# Mutations in a nanobody designed against elongation factor 1-beta

The target is elongation factor 1-beta from unclassified Candidatus Micrarchaeota.

Target sequence: MADVAITFKVLPQGIEEFESVKSEIAKMNPHSIGEEPIAFGFKAVRVTFVMGDEGGVDELEQKLGAITGVSSVDTVSVGRIN

Starting nanobody, numbered sequentially rather than by an antibody scheme: QLQLVESGGGLVQPGGSLRLSCEASGSTVRIDIWAWYRQAPGKQRELVAWITRKGSSNYADSVKGRFTISRDNAKNTVYLQMNSLRPEDTAIYYCAAIYFEGGEYLYHWGKGTPVTVSS

Structure prediction before any mutation:
Amino acid sequence: MADVAITFKVLPQGIEEFESVKSEIAKMNPHSIGEEPIAFGFKAVRVTFVMGDEGGVDELEQKLGAITGVSSVDTVSVGRIN
Amino acid sequence: QLQLVESGGGLVQPGGSLRLSCEASGSTVRIDIWAWYRQAPGKQRELVAWITRKGSSNYADSVKGRFTISRDNAKNTVYLQMNSLRPEDTAIYYCAAIYFEGGEYLYHWGKGTPVTVSS
């Protein structure tokens, strides 16, 4: 009966796409969502989801990558929480 | 250790063209965003252009229509084609890269290549 916390960093295709990408990710009801400034006006979205340990991390990563304006999705951590 | 090496700078007359290259070496990291910046004497470093992995690009207003950024992912190289050069394009040109490593987005600057546009 363990939940899993999965944190992704999502890089938009450009500076102007950041807000729309963040907004679309927020619609997915994440546990937490924030931003990570990188350099030169570029930012990534840092997002954590909590789900059961039945799998689905790959599907979530694919869904994030399919959002209009996303350049890359990188999984930062996966861990159980009780 | 990631190293960025620019080449292709030099002296050119107004109206001329140059093609800058920047190659990443010393690491196999994936470069997510390439950028070109420039710094003229007495001025702040300014963005010229950037390009993402999927090929989306953007340009400073001062260079739109004259400069073209491109990248070759297989060679870990970014290019800047500079056409219709003007004296105000004179600067040291730097490539920069944003990449993902160890759970973080990091960035690195090249050493710079000088471009002089003068008659």

All structures and mutation effects are inferred from computational prediction, not measured.

## 1. S56R

Binder S56, in CDR2, only grazes target Q13. Replacing it with arginine is expected to help, and this mutant becomes the incumbent, the design on which further mutations are made. R56 forms salt bridges with target E16 and E17, probably because its long, cationic side chain reaches acidic groups that serine cannot. Elsewhere, binder F100 gains contact with target V76, and binder E104 pairs with target K9 while approaching the like charge of target E36.

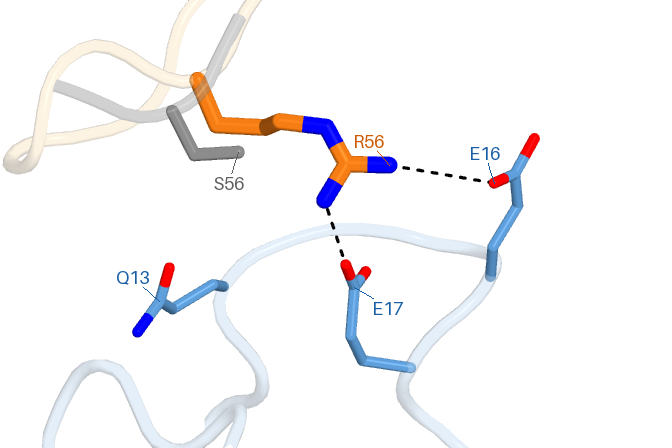
S56R near target Q13, E16 and E17, with the old side chain in gray, the new one in orange and target residues in blue. These views use one predicted model apiece and draw its polar contacts as dashes; the text counts only contacts that most of the models share.

## 2. I33F and G103E

In CDR1, I33 rests against target L11 and F42, while G103 in CDR3 makes a backbone hydrogen bond to target K9. Together the mutations are expected to hurt, and neither is kept. F33 contacts target F40 and F42 but leaves L11, and E103 retains the backbone bond while adding contact with target V76. Lost packing on L11 or a charge beside the nonpolar valine could be responsible, but the two are not separated.

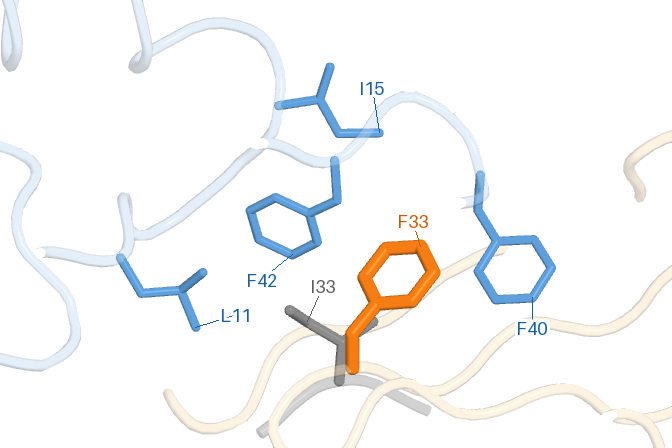
I33F with target L11, I15, F40 and F42.

## 3. E104N and Y107W

Both positions lie in CDR3. E104 forms a salt bridge with target K9, close to target E36, and Y107 lies against target A39 and F40. This combination is expected to hurt, so the incumbent stands. N104 only brushes K9. W107 keeps the tyrosine's partners, but binder I98 loses target F42 and binder W109 loses target F40. The missing salt bridge and crowding by the larger ring are both plausible causes.

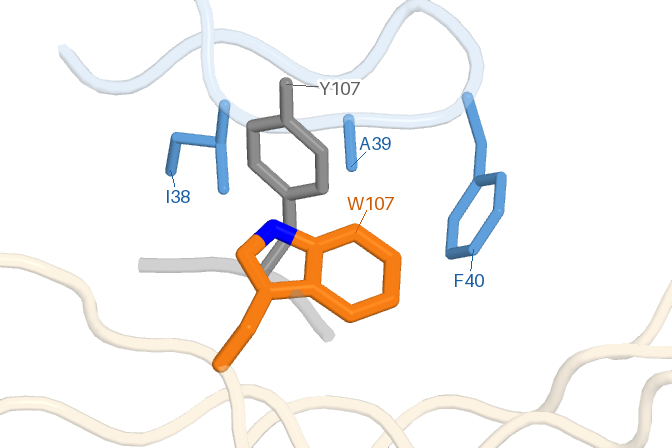
Y107W with target I38, A39 and F40.

## 4. E104R and Y107M

This mutant again alters E104, the partner of target K9, and Y107, which covers target A39 and F40. Little net change is expected, and the pair is not carried forward. Both new side chains make only marginal contact. Binder I33, A35 and L47 close in on target F40, whereas binder A96, I98 and F100 lose target F40, F42 and V76, respectively. These gains and losses may roughly cancel.

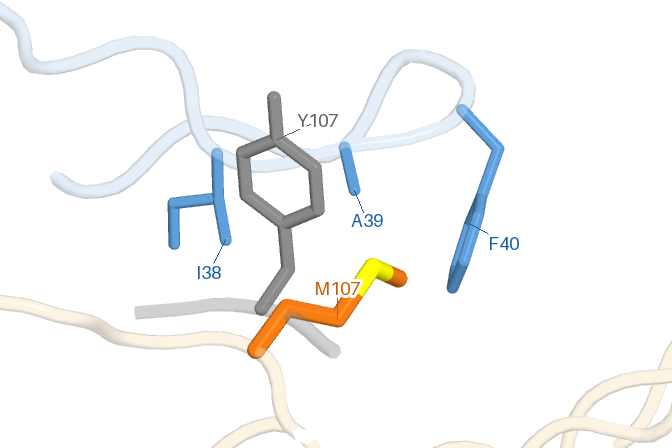
Y107M beside target I38, A39 and F40.

## 5. F100M

F100, in CDR3, sits against target D74 and V76. Methionine is expected neither to help nor to hurt, leaving the incumbent in place. M100 touches both residues and also target K9, while binder Y105 loses its hydrogen bonds to target S72 and D74. A flexible nonpolar chain appears able to stand in for the ring on this strand surface.

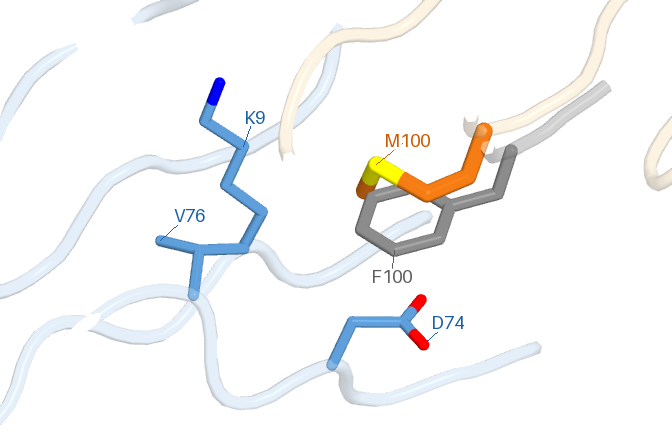
F100M with target K9, D74 and V76.

## 6. K54N

In CDR2, K54 contacts target Q13 and S71 and hydrogen bonds to the backbone of target V70. The change to asparagine is expected to be neutral and is not adopted. N54 preserves the packing and bonds to S71 instead of V70, so one polar contact seems to substitute for another without any clear need for the charge.

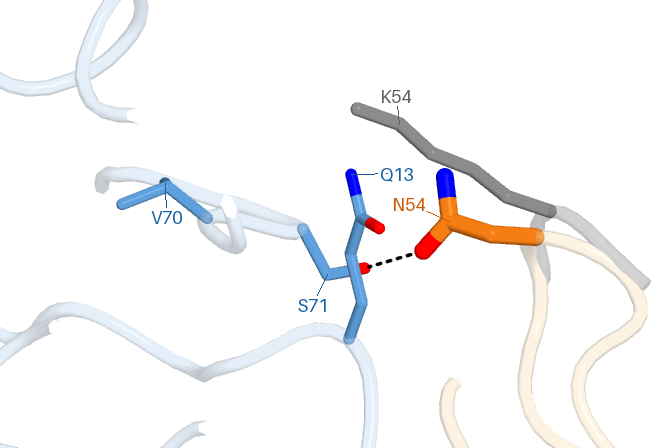
K54N near target Q13, V70 and S71.

## 7. Y107T

Y107, the CDR3 residue lying against target A39 and F40, is now mutated alone. Threonine is expected to help, and it joins S56R in the incumbent. T107 keeps both contacts, and binder I33 and A35 now reach target F40. Binder F100 trades target V76 for K9, while binder K54 loses target S71 and binder I98 loses target F42.

A smaller side chain may let F40 settle closer to CDR1. That would fit the same I33 and A35 contacts appearing with methionine but not tryptophan, although both of those mutants also alter binder E104.

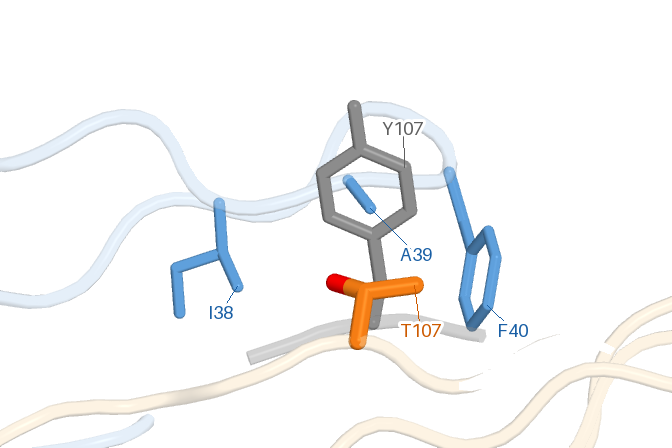
Y107T with target I38, A39 and F40.

## 8. A96Y

A96, at the base of CDR3, is one of the binder residues surrounding target F40. Tyrosine is expected to make little difference, so alanine stays. Y96 touches target A39 as well as F40, and F40 exchanges binder I33 and Y37 for L47 and W50. Binder K54 regains target S71, but the salt bridge from binder R30 to target D74 disappears. The added bulk seems to rearrange the packing without improving it.

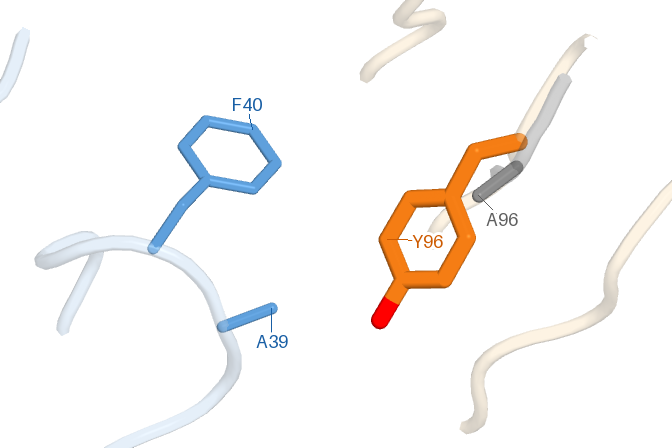
A96Y beside target A39 and F40.

## 9. F100R

In the incumbent, CDR3 residue F100 lies against target K9 and D74. Arginine is expected to hurt severely and is rejected. R100 forms a salt bridge with D74 but leaves K9, and binder R30 loses its own bridge to D74. Binder K54 also disengages from target Q13 and V70. The new cation probably competes with R30 for the same carboxylate and may be repelled by K9.

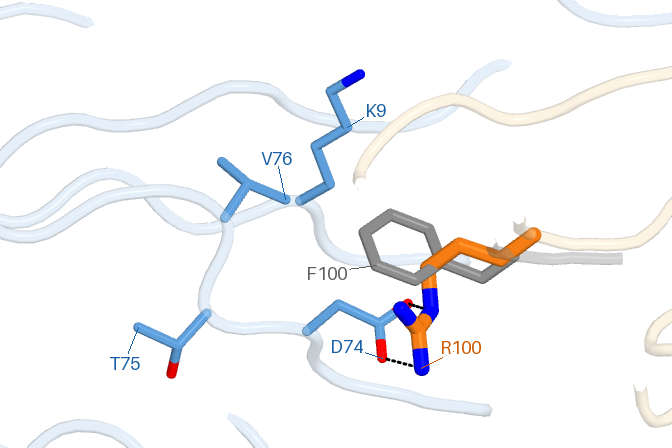
F100R with target K9, D74, T75 and V76.

## 10. Y105L

Y105, in CDR3, spans target K9, L11, I38 and A44 and hydrogen bonds to target S72 and D74. Leucine is expected to hurt greatly, and the tyrosine is retained. Of those partners, L105 keeps only I38. Binder R30 loses target D74 and binder K54 loses target Q13, although binder D32 gains a bond to S72 and binder T52 gains contact with Q13. Leucine is probably too short to cover the surface that the flat ring occupies.

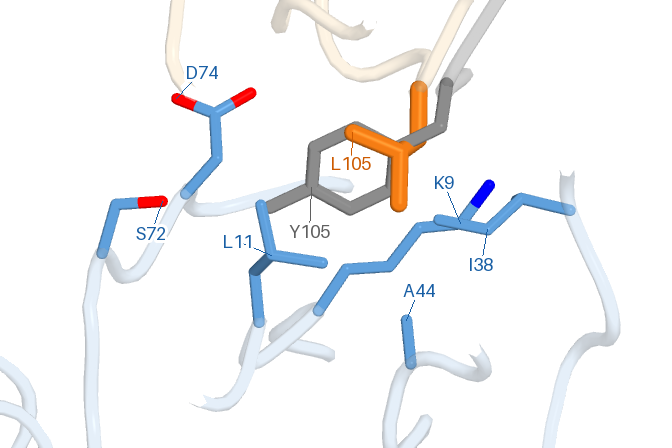
Y105L among target K9, L11, I38, A44, S72 and D74.

## 11. F100K

Lysine replaces the CDR3 phenylalanine that contacts target K9 and D74. The expected harm is large, and the incumbent is unchanged. K100 touches only D74, without a salt bridge, and the bridge from binder R30 is again lost. The resemblance to F100R suggests that positive charge is poorly suited to this position despite the neighboring aspartate.

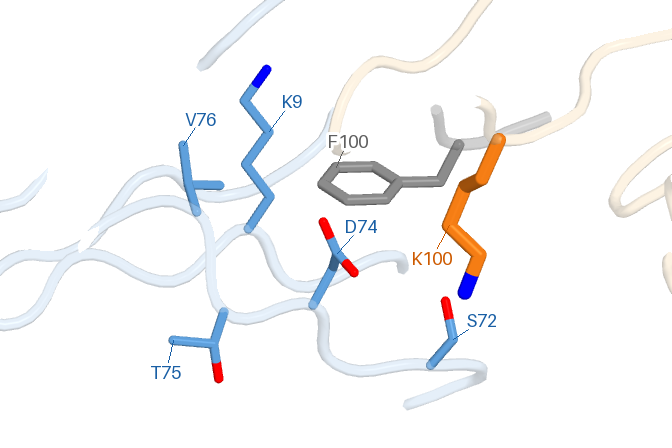
F100K with target K9, S72, D74, T75 and V76.

## 12. F100H

Here the ring of binder F100, against target K9 and D74, gives way to a smaller, more polar one. The mutation is expected to hurt, though less than arginine or lysine, and is set aside. H100 keeps D74 but loses K9. Aromaticity alone thus appears insufficient, and the position may need a nonpolar surface to lie along the hydrocarbon part of the target lysine.

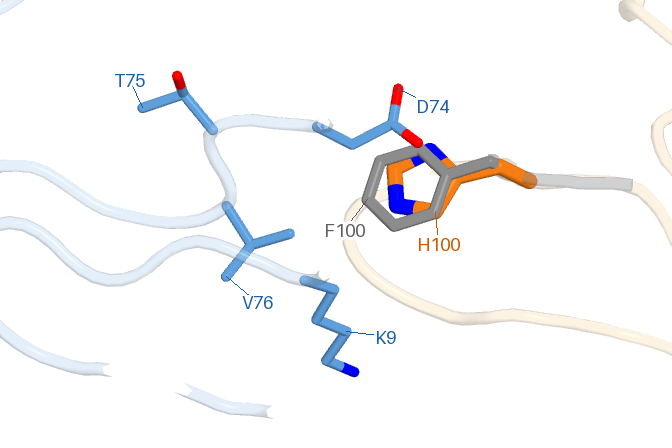
F100H near target K9, D74, T75 and V76.

## 13. R53L and F100M

R53, in CDR2, makes only glancing contact with target S71 and S72, while F100 in CDR3 rests on target K9 and D74. The pair is expected to help, and both mutations enter the incumbent. L53 remains at the fringe near S71, and M100 covers target K9, D74 and V76. Binder D32 gains a hydrogen bond to S72, and binder T52 and K54 pack against target Q13 and S71, respectively. Binder Y105 loses its hydrogen bonds to S72 and D74.

F100M alone is neutral in mutant 5, which hints that R53L contributes, perhaps by letting CDR2 seat differently. That earlier mutant lacks Y107T, however, so neither mutation can be credited separately.

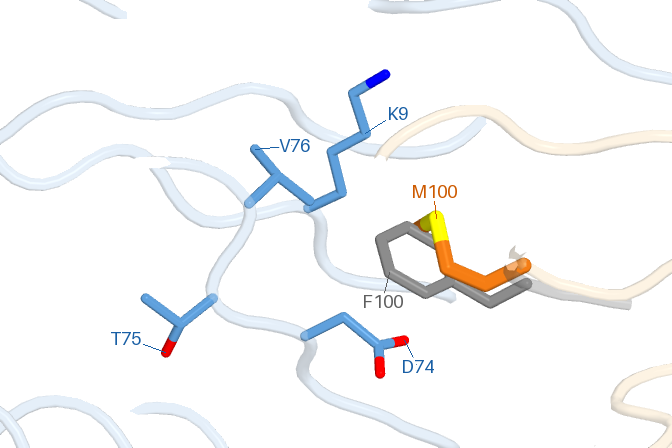
F100M with target K9, D74, T75 and V76.

## 14. T52H

T52, in CDR2, hydrogen bonds to the backbone of target Q13 and lies against Q13 and target F42. Histidine is expected to hurt and is not kept. H52 bonds to the backbone of target P12 and Q13 and touches target G14, but leaves F42. Binder W50 loses target G14 and I15, and binder I33 loses target F40, although binder I98 regains F42. The larger ring probably displaces W50, at a cost that the added hydrogen bond does not repay.

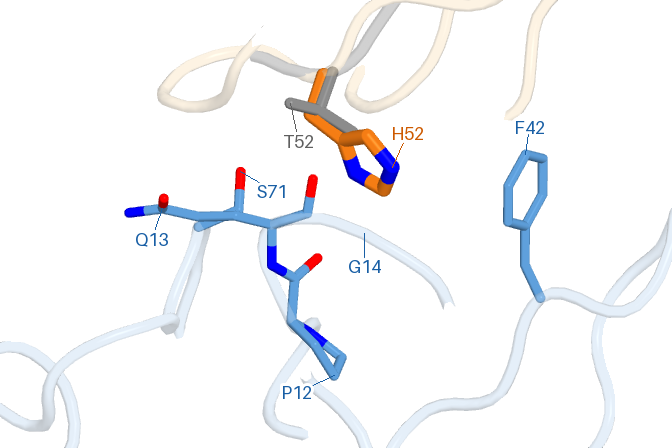
T52H among target P12, Q13, G14, F42 and S71.

## 15. T52S

This mutation removes a methyl group from binder T52, which contacts target Q13 and F42. No appreciable effect is expected, and threonine remains. S52 gives up the packing but holds the hydrogen bond to the Q13 backbone. Taken with T52H, this suggests that small size and a hydroxyl matter more here than additional contact.

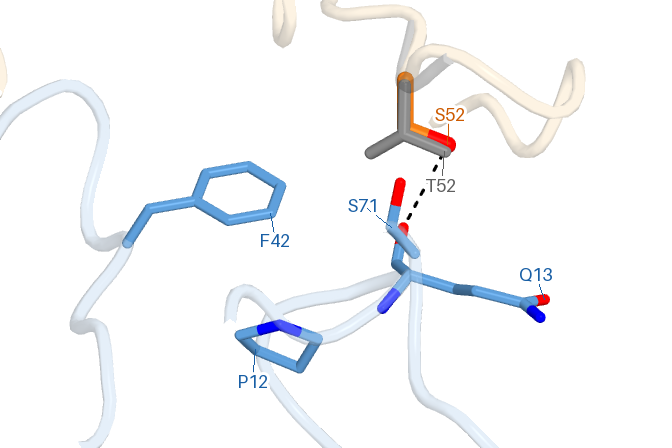
T52S with target P12, Q13, F42 and S71.

## 16. R30W

R30, in CDR1, forms a salt bridge with target D74. Exchanging it for tryptophan is expected to hurt, so the incumbent keeps arginine. W30 finds no consistent partner on the target. The likely cost is the lost ion pair, which also disappears in the F100R, F100K and Y105L mutants, although A96Y loses it without a net penalty.

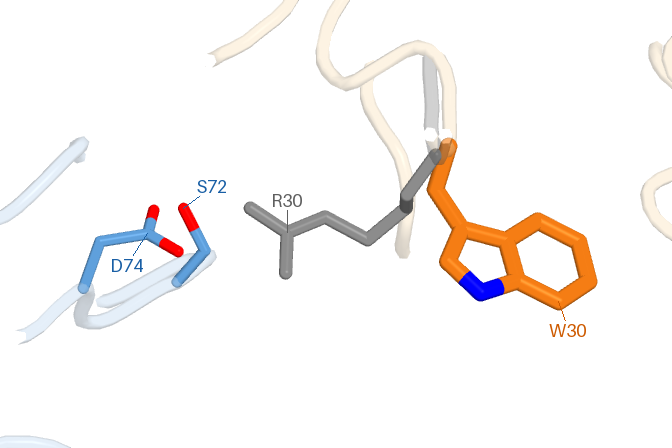
R30W with target S72 and D74.

## 17. G103S

G103, in CDR3, engages target K9 through a backbone hydrogen bond. Serine is expected to leave binding about the same and is not adopted. S103 preserves the bond and adds contact with target V76. Because the bond needs no side chain, the position seems to accept a small one without gaining much from it.

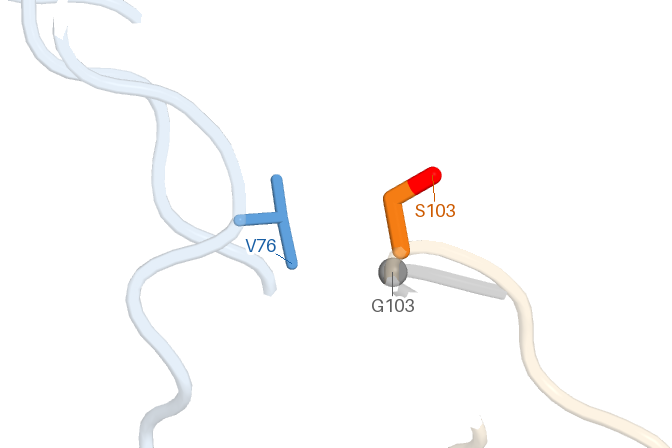
G103S beside target V76.

## 18. Y105R

In the incumbent, CDR3 residue Y105 still covers target K9, L11, I38 and A44, now without its hydrogen bonds. Arginine is expected to hurt substantially, and the mutant is discarded. R105 forms salt bridges with target E36 and D74 but retains packing only with I38. Among other shifts, binder D32 loses its bond to target S72 and binder I98 leaves target A39. As with leucine, the loss of broad ring packing is the probable cause, and new ion pairs do not make up for it.

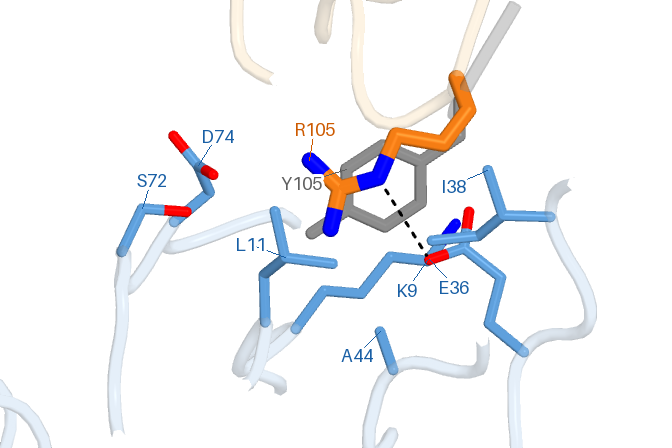
Y105R among target K9, L11, E36, I38, A44, S72 and D74.

## 19. D32T

D32, in CDR1, touches target L11 and hydrogen bonds to target S72, while lying near the like charge of target D74. Threonine is expected to hurt, and aspartate is retained. T32 keeps L11 but loses the hydrogen bond, and binder T52 no longer packs against target Q13. The bond to S72 appears to be worth more than relief from the nearby negative charge.

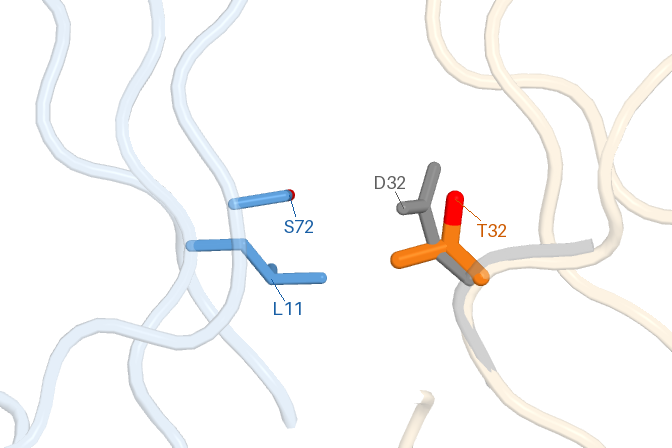
D32T with target L11 and S72.

## Final design

The best design overall is mutant 13, which carries R53L, S56R, F100M and Y107T. Together these mutations are expected to help greatly relative to the starting nanobody, and the interface is predicted with confidence.

Final sequence: QLQLVESGGGLVQPGGSLRLSCEASGSTVRIDIWAWYRQAPGKQRELVAWITLKGRSNYADSVKGRFTISRDNAKNTVYLQMNSLRPEDTAIYYCAAIYMEGGEYLTHWGKGTPVTVSS

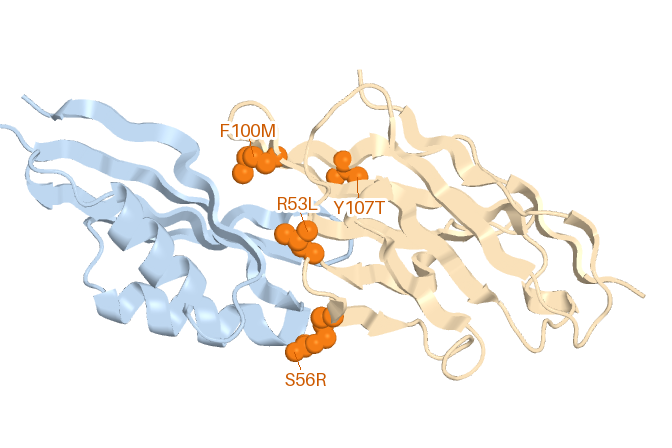
The final complex, with the target in pale blue, the binder in pale orange and the side chains that differ from the start as orange spheres.

## What this target wants from a binder

The predictions favor a binder that encloses the target's F40 loop and covers the adjoining nonpolar strand residues. Binder I33, A35, Y37, A96, I98, T107 and W109 surround F40, with compact threonine preferred to tyrosine at 107 and no benefit from extra bulk at 96. Position 105 favors tyrosine, whose ring spans target K9, L11, I38 and A44 and whose packing seems to matter more than its hydrogen bonds. Position 100 favors a nonpolar side chain, either methionine or phenylalanine.

Around this core, the favored polar contacts are binder R56 with target E17, binder R30 with target D74, and binder D32 with target S72. A small hydroxyl residue at binder position 52 bonds to the target Q13 backbone and appears to leave room for W50. Binder positions 54 and 103 tolerate asparagine and serine, respectively, while leucine at 53 is supported only in combination with M100.

The predictions most strongly disfavor a cation at binder position 100 and the replacement of Y105 with leucine or arginine. Histidine at 52 or 100, tryptophan at 30 and threonine at 32 are also expected to hurt. On this surface, a new salt bridge or hydrogen bond is unlikely to help when it costs established packing or takes a neighbor's partner.